Biochemist: How does a binder hold a surface where hydrophobic side chains and an exposed strand edge lie among arginines and aspartates? The target is the UPF0102 protein Adeh_1910 from Anaeromyxobacter dehalogenans.

Target sequence: MAGGAGGDGDGRQALGREGEALAAAWLAERGFRILDRNHRTRRGEVDLVCRDGEVLVFVEVRSRTSGAQGGPEETVGPLKGRRVVAAATDWALGHGGLEQAIRFDVVAVTFGDGEPRVEHFPAAFDGDGRPGHW

Starting 86-residue minibinder: SIQHLYRGEGYALIIQKLKPGVYKLTLINIDDPDAEPIEMEVDKNGRLHLRNEKYRDEAKRALKTFPILDVSEENGKLKVKVKKLR

Computed backbone of the complex, before any changes:
Amino acid sequence: MAGGAGGDGDGRQALGREGEALAAAWLAERGFRILDRNHRTRRGEVDLVCRDGEVLVFVEVRSRTSGAQGGPEETVGPLKGRRVVAAATDWALGHGGLEQAIRFDVVAVTFGDGEPRVEHFPAAFDGDGRPGHW
Amino acid sequence: SIQHLYRGEGYALIIQKLKPGVYKLTLINIDDPDAEPIEMEVDKNGRLHLRNEKYRDEAKRALKTFPILDVSEENGKLKVKVKKLR
Repeated sequence: MAGGAGGDGDGRQALGREGEALAAAWLAERGFRILDRNHRTRRGEVDLVCRDGEVLVFVEVRSRTSGAQGGPEETVGPLKGRRVVAAATDWALGHGGLEQAIRFDVVAVTFGDGEPRVEHFPAAFDGDGRPGHW
Repeated sequence: SIQHLYRGEGYALIIQKLKPGVYKLTLINIDDPDAEPIEMEVDKNGRLHLRNEKYRDEAKRALKTFPILDVSEENGKLKVKVKKLR
């Protein structure tokens, strides 16, 4: 999508918002506590801030429709990872997240004809924004 | 794996324990979001290895501002000890 100019932007925004809501609900059902959503800074953004037990988890949510190009191999690239890390760092500095265990996760939401499919990739990238060593 | 976030002067530091005695360190300039993170590893002998050596002096100064670290220099080589912080 070229973005921004025309009606397609509303559909993509709605898909993204729905995907983020589903990801949050999915994580909450599995014991995560949702602390914040859509934290934005001038340097980046992170979709969800959560706690998984004692671990502070920063989540990037990816939404797509079934059959779309760019499936699972469309991972968080270094530039996007750095934006998430920058936003996460900002959040932690402002909300007392220092000296705590942290993790950067990806949640992929795939919409199709039936129930959406949710895939959770714990520790999907490291603090330098690159794919993690699990 | 699990990582920990610390604040120094002008920088944030992310520490990841890769295995006993071996750590990945990432310095993030809080004041300049366009600055490249400084990526480093501490090996089992405590020696610091920068991914890009051009950041050596900047990293040395920044790392000394984090209480969780002991930073020293031995024969021109940077040494870093990560203190045990539960």

Structural biologist: It has to reconcile nonpolar packing with the needs of backbone groups and charges. None of these binders has been made or assayed, so structures and outcomes alike are predictions. Each design is compared with the baseline, the best binder so far.

Biochemist: What comes of A to H at position 12, with R to Q at position 51?

Structural biologist: The modelled interaction gets weaker. In the baseline, A12 on the second strand grazes target T89, and loop residue R51 rests against target R130 despite their like charges. The variant has no reliable pose, so contacts cannot explain the loss.

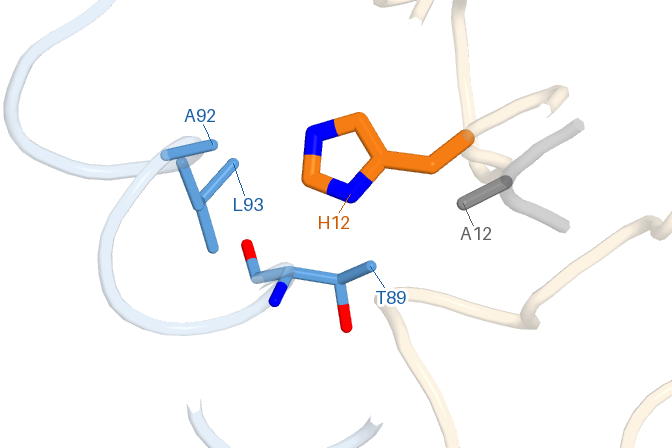
A to H at position 12 near target T89, A92 and L93, with the old side chain gray, the new orange and target residues blue. Only one of the repeated predictions is pictured each time, with dashes for its possible hydrogen bonds; the discussion ignores those that don't recur across predictions.

Biochemist: And A to Y at position 12, with P to W at position 33?

Structural biologist: Predicted binding weakens again. Y12 lies against target T89 and L93 and hydrogen-bonds to the L93 backbone, while W33 keeps its loop's contact with target R43 and adds T89. More contact need not mean a better fit.

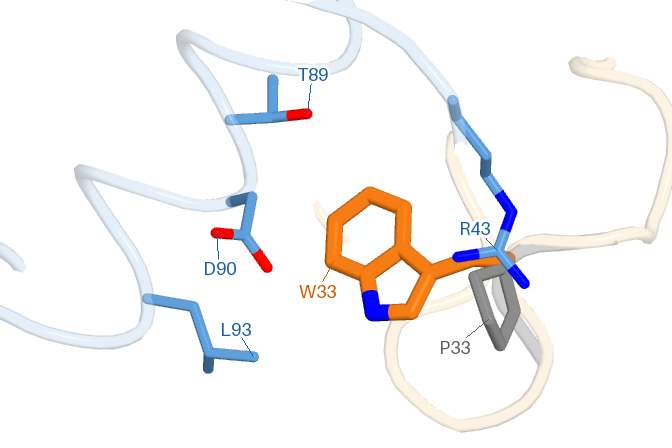
P to W at position 33, with target R43, T89 and L93.

Biochemist: What about I to V at position 2?

Structural biologist: The modelled interaction is essentially unchanged, and I2 stays. The shorter valine loses isoleucine's contacts with target V55 and A101, suggesting that this packing near the binder's terminus contributes little.

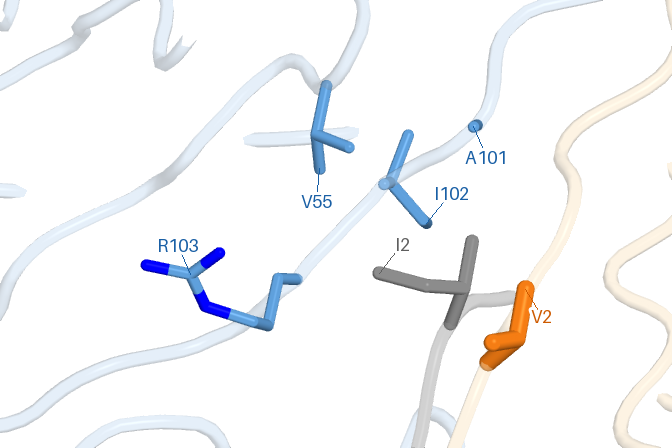
I to V at position 2, with target V55 and A101.

Biochemist: How about Q to E at position 16, with D to E at position 31?

Structural biologist: Computed binding holds about level, so neither is kept. Q16, on the second strand, skims target D126, and glutamate puts a like charge there, at no evident net cost. Loop residue 31 loses only a glancing contact with target R43.

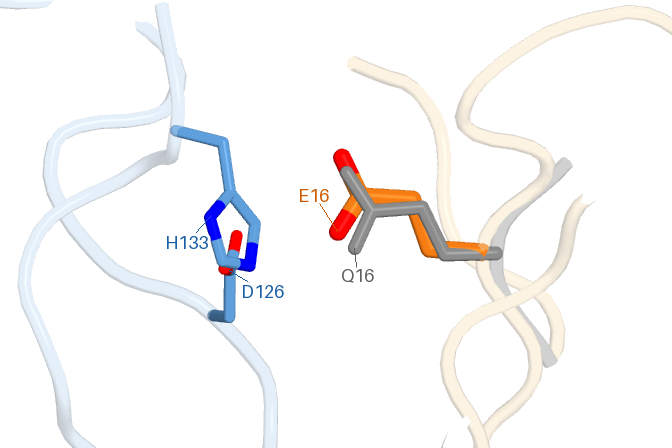
Q to E at position 16, with target D126 and H133.

Biochemist: What follows from A to T at position 12 and T to H at position 26?

Structural biologist: A weaker modelled interaction. T12 meets target T89, and H26 on the third strand covers target G127 and D128, as threonine does. The contacts offer no clear cause. Position 12 may prefer a small residue, but each replacement comes with another mutation.

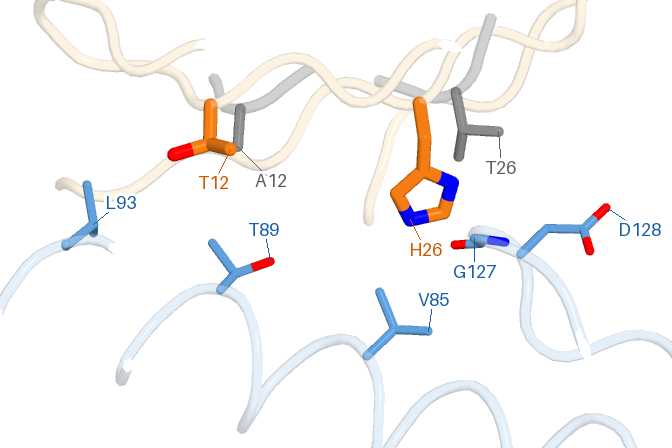
T to H at position 26 and A to T at position 12, with target T89, G127 and D128.

Biochemist: And Q to H at position 3, with L to H at position 5?

Structural biologist: The modelled interaction gets much weaker, with no dependable pose. Both belong to the binder's first strand, where Q3 pairs backbone to backbone with target I102 and L5 nestles among target T89, L98 and I102. A polar ring probably suits that greasy patch poorly, though either mutation could be responsible.

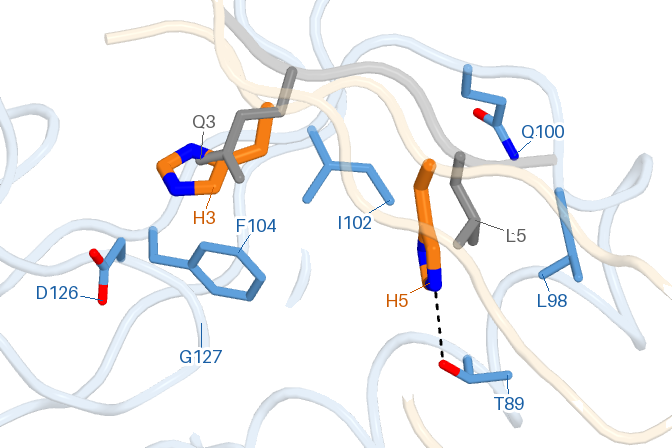
L to H at position 5 and Q to H at position 3, with target T89, I102 and D126.

Biochemist: What does S to Y at position 1 do alongside Q to E at position 16?

Structural biologist: The pair weakens predicted binding. The binder's first residue trades faint contacts with target A123 and W134 for packing against H133, while E16 again approaches target D126. Repulsion may contribute, but it cannot be separated from the tyrosine's effect.

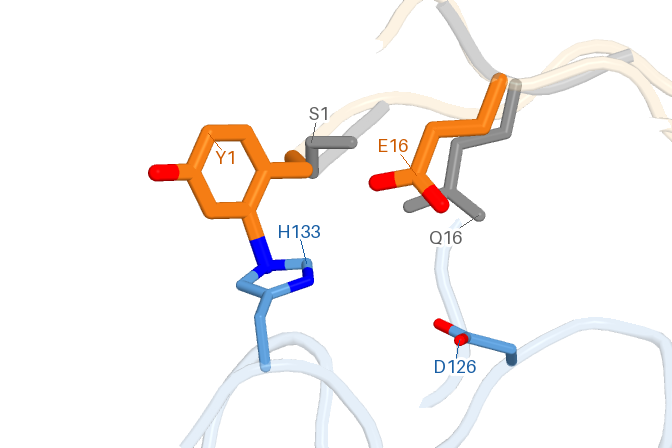
S to Y at position 1 and Q to E at position 16, with target D126 and H133.

Biochemist: How about E to M at position 36, with P to F at position 37?

Structural biologist: The modelled interaction gets much stronger, and this design becomes the baseline. On the fourth strand, P37 touches only target R82, whereas F37 spreads across R82, V85 and D128. An aromatic ring can cover both valine and the aliphatic stem of arginine. M36 has no lasting contact where glutamate brushes target R82, so the ring is the more visible explanation, although neither mutation is isolated.

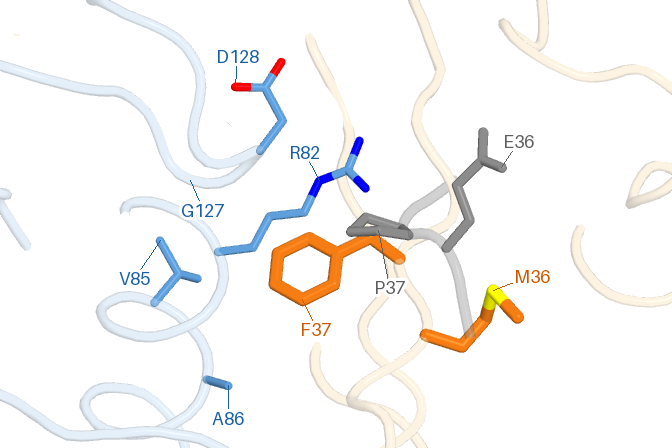
P to F at position 37 and E to M at position 36, with target R82, V85 and D128.

Biochemist: From there, what about Y to F at position 6 and F to K at position 37?

Structural biologist: Predicted binding falls sharply. F6, on the first strand, leans on target E99 as tyrosine does. K37 hardly reaches target R82, V85 and G127, and binder T26 loses its packing. Replacing a ring with a positive charge near arginine plausibly hurts.

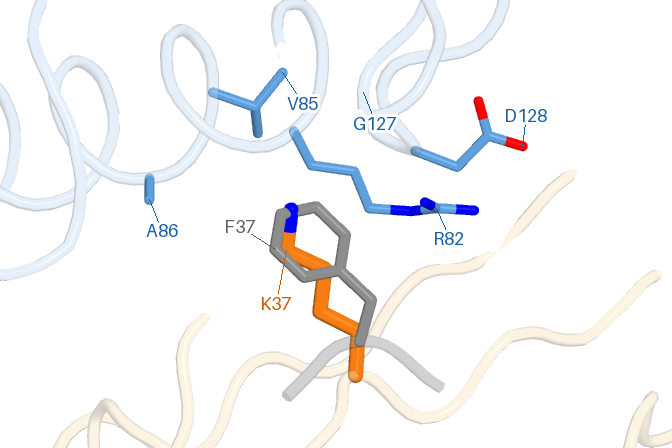
F to K at position 37, with target R82, V85 and G127.

Biochemist: And Y to F at position 6 with Q to E at position 16?

Structural biologist: That design comes out weaker in the predictions. F6 retains the contact with target E99, so suspicion falls on E16 beside the acidic target D126, although an earlier pairing tolerates it.

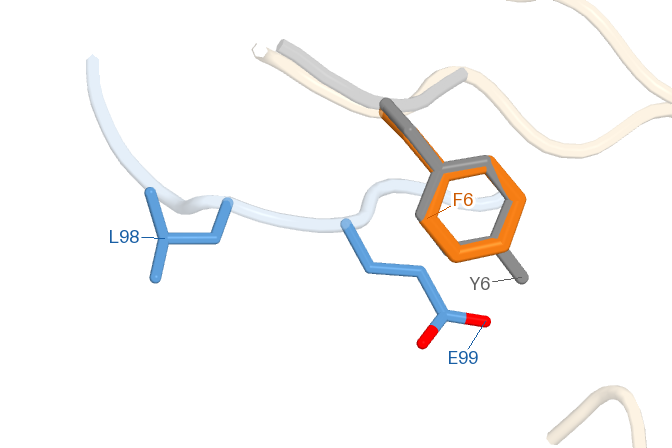
Y to F at position 6, with target L98 and E99.

Biochemist: What happens with L to R at position 5 and R to V at position 86?

Structural biologist: The modelled interaction becomes far weaker, and no trustworthy pose emerges. In the baseline, terminal R86 has no stable partner, while L5 sits against target I102 and pairs with the Q100 backbone. Forcing a charge into that nonpolar spot is the likelier cause.

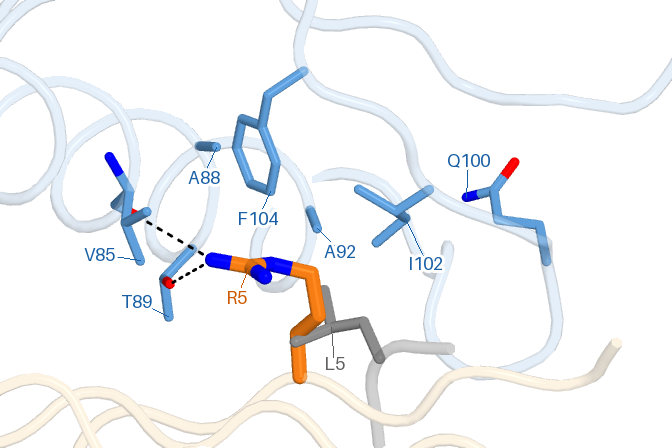
L to R at position 5, with target T89, A92, Q100 and I102.

Biochemist: What about Y to F at position 6 with Q to A at position 16?

Structural biologist: The modelled interaction strengthens, and both mutations join the baseline. F6 still meets target E99, A16 only grazes target D126, and binder Q3 gains a hydrogen bond to that aspartate. This design differs from the F6 and E16 design only at position 16, so alanine is favored over glutamate there, perhaps because it leaves room without adding charge.

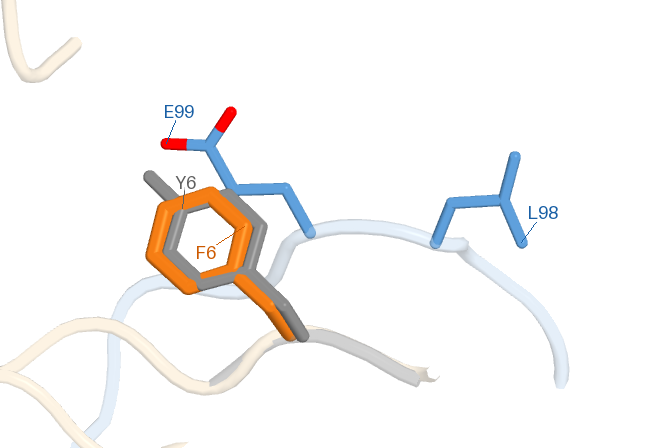
Y to F at position 6, beside target L98 and E99.

Biochemist: And L to E at position 5, with K to L at position 24?

Structural biologist: Computed binding is far weaker, and the binder cannot be placed with confidence. Baseline L5 fits against target T89, A92 and I102, and K24 on the third strand forms salt bridges with target D126 and D128. Burying a carboxylate and removing those bridges could both be costly.

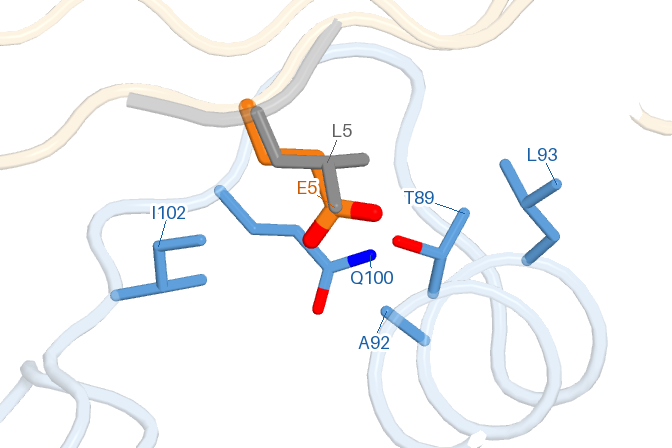
L to E at position 5, overlaid on the baseline pose, with target T89, A92 and I102.

Biochemist: How do Q to V at position 3 and I to T at position 30 fare?

Structural biologist: They weaken the modelled interaction. V3 keeps the backbone pairing with target I102 but loses glutamine's hydrogen bonds to target D126 and the F125 and G127 backbone. Loop residue T30 scarcely reaches target L93, which isoleucine covers. Either loss could matter.

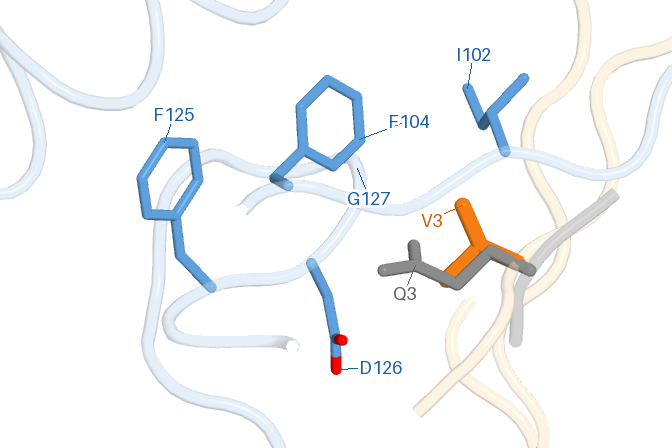
Q to V at position 3, with target I102, F125, D126 and G127.

Biochemist: What about E to K at position 41?

Structural biologist: Predicted binding gets stronger, and K41 is carried forward. On the fourth strand, glutamate only brushes target W134, whereas lysine lies against it. Binder K24 also gains a hydrogen bond to the target P131 backbone. Lysine's long, positively tipped chain probably suits the electron-rich indole better.

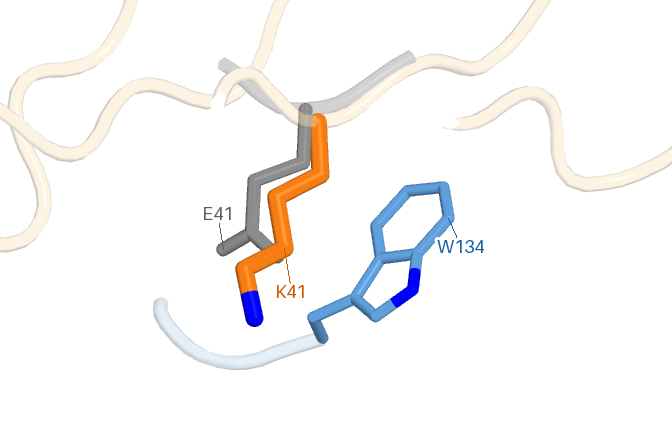
E to K at position 41, with target W134.

Biochemist: And F to P at position 37?

Structural biologist: The modelled interaction stays about the same, so the baseline keeps F37. Proline gives up packing against target R82, V85 and A86, merely skimming R82. However, binder I28 now meets target T89, and binder N29 and P33 hydrogen-bond through their backbones to target R43. These contacts may compensate, and the result cautions against crediting F37 alone for the earlier gain.

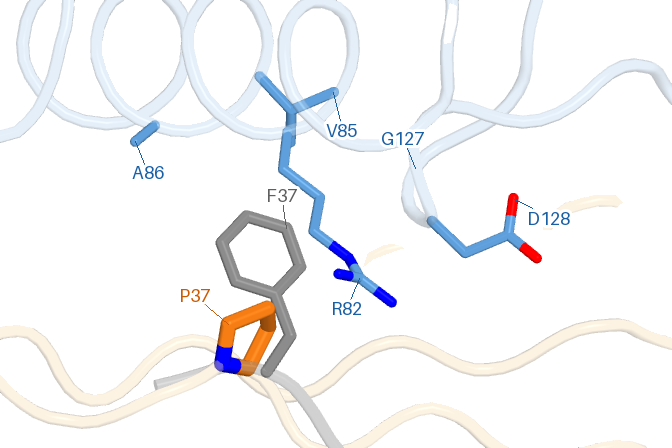
F to P at position 37, with target R82, V85 and A86.

Biochemist: Which design comes out best overall?

Structural biologist: The one carrying F6, A16, M36, F37 and K41. Its modelled interaction is much stronger than the starting design's, and its interface is predicted with confidence.

Final sequence: SIQHLFRGEGYALIIAKLKPGVYKLTLINIDDPDAMFIEMKVDKNGRLHLRNEKYRDEAKRALKTFPILDVSEENGKLKVKVKKLR

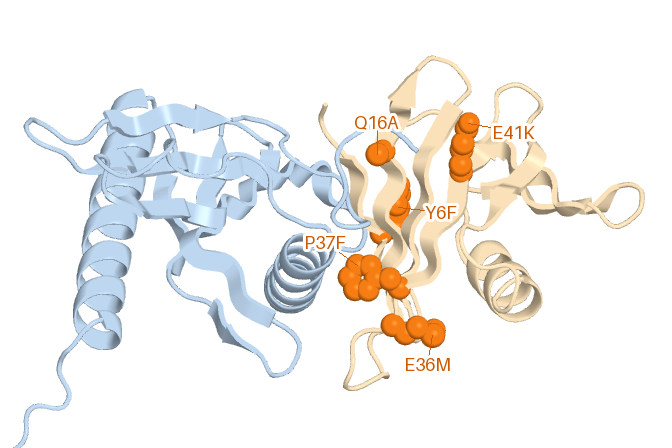
The whole final complex, with the target pale blue, the binder pale orange and side chains that differ from the start as orange spheres.

Biochemist: So what does this target want from a binder?

Structural biologist: The predictions favor a first strand paired with the target's strand edge, with glutamine at position 3 for hydrogen bonds and leucine at 5 for the patch around target I102. They also favor lysine at 24 beside target D126 and D128, a small neutral residue at 16, a hydrophobic one at 30, and lysine at 41 against target W134. Position 37 accepts phenylalanine or, in the final setting, proline. They lean against polar or charged residues at 5, larger ones at 12, glutamate at 16 and lysine at 37, although most of these preferences rest on paired mutations.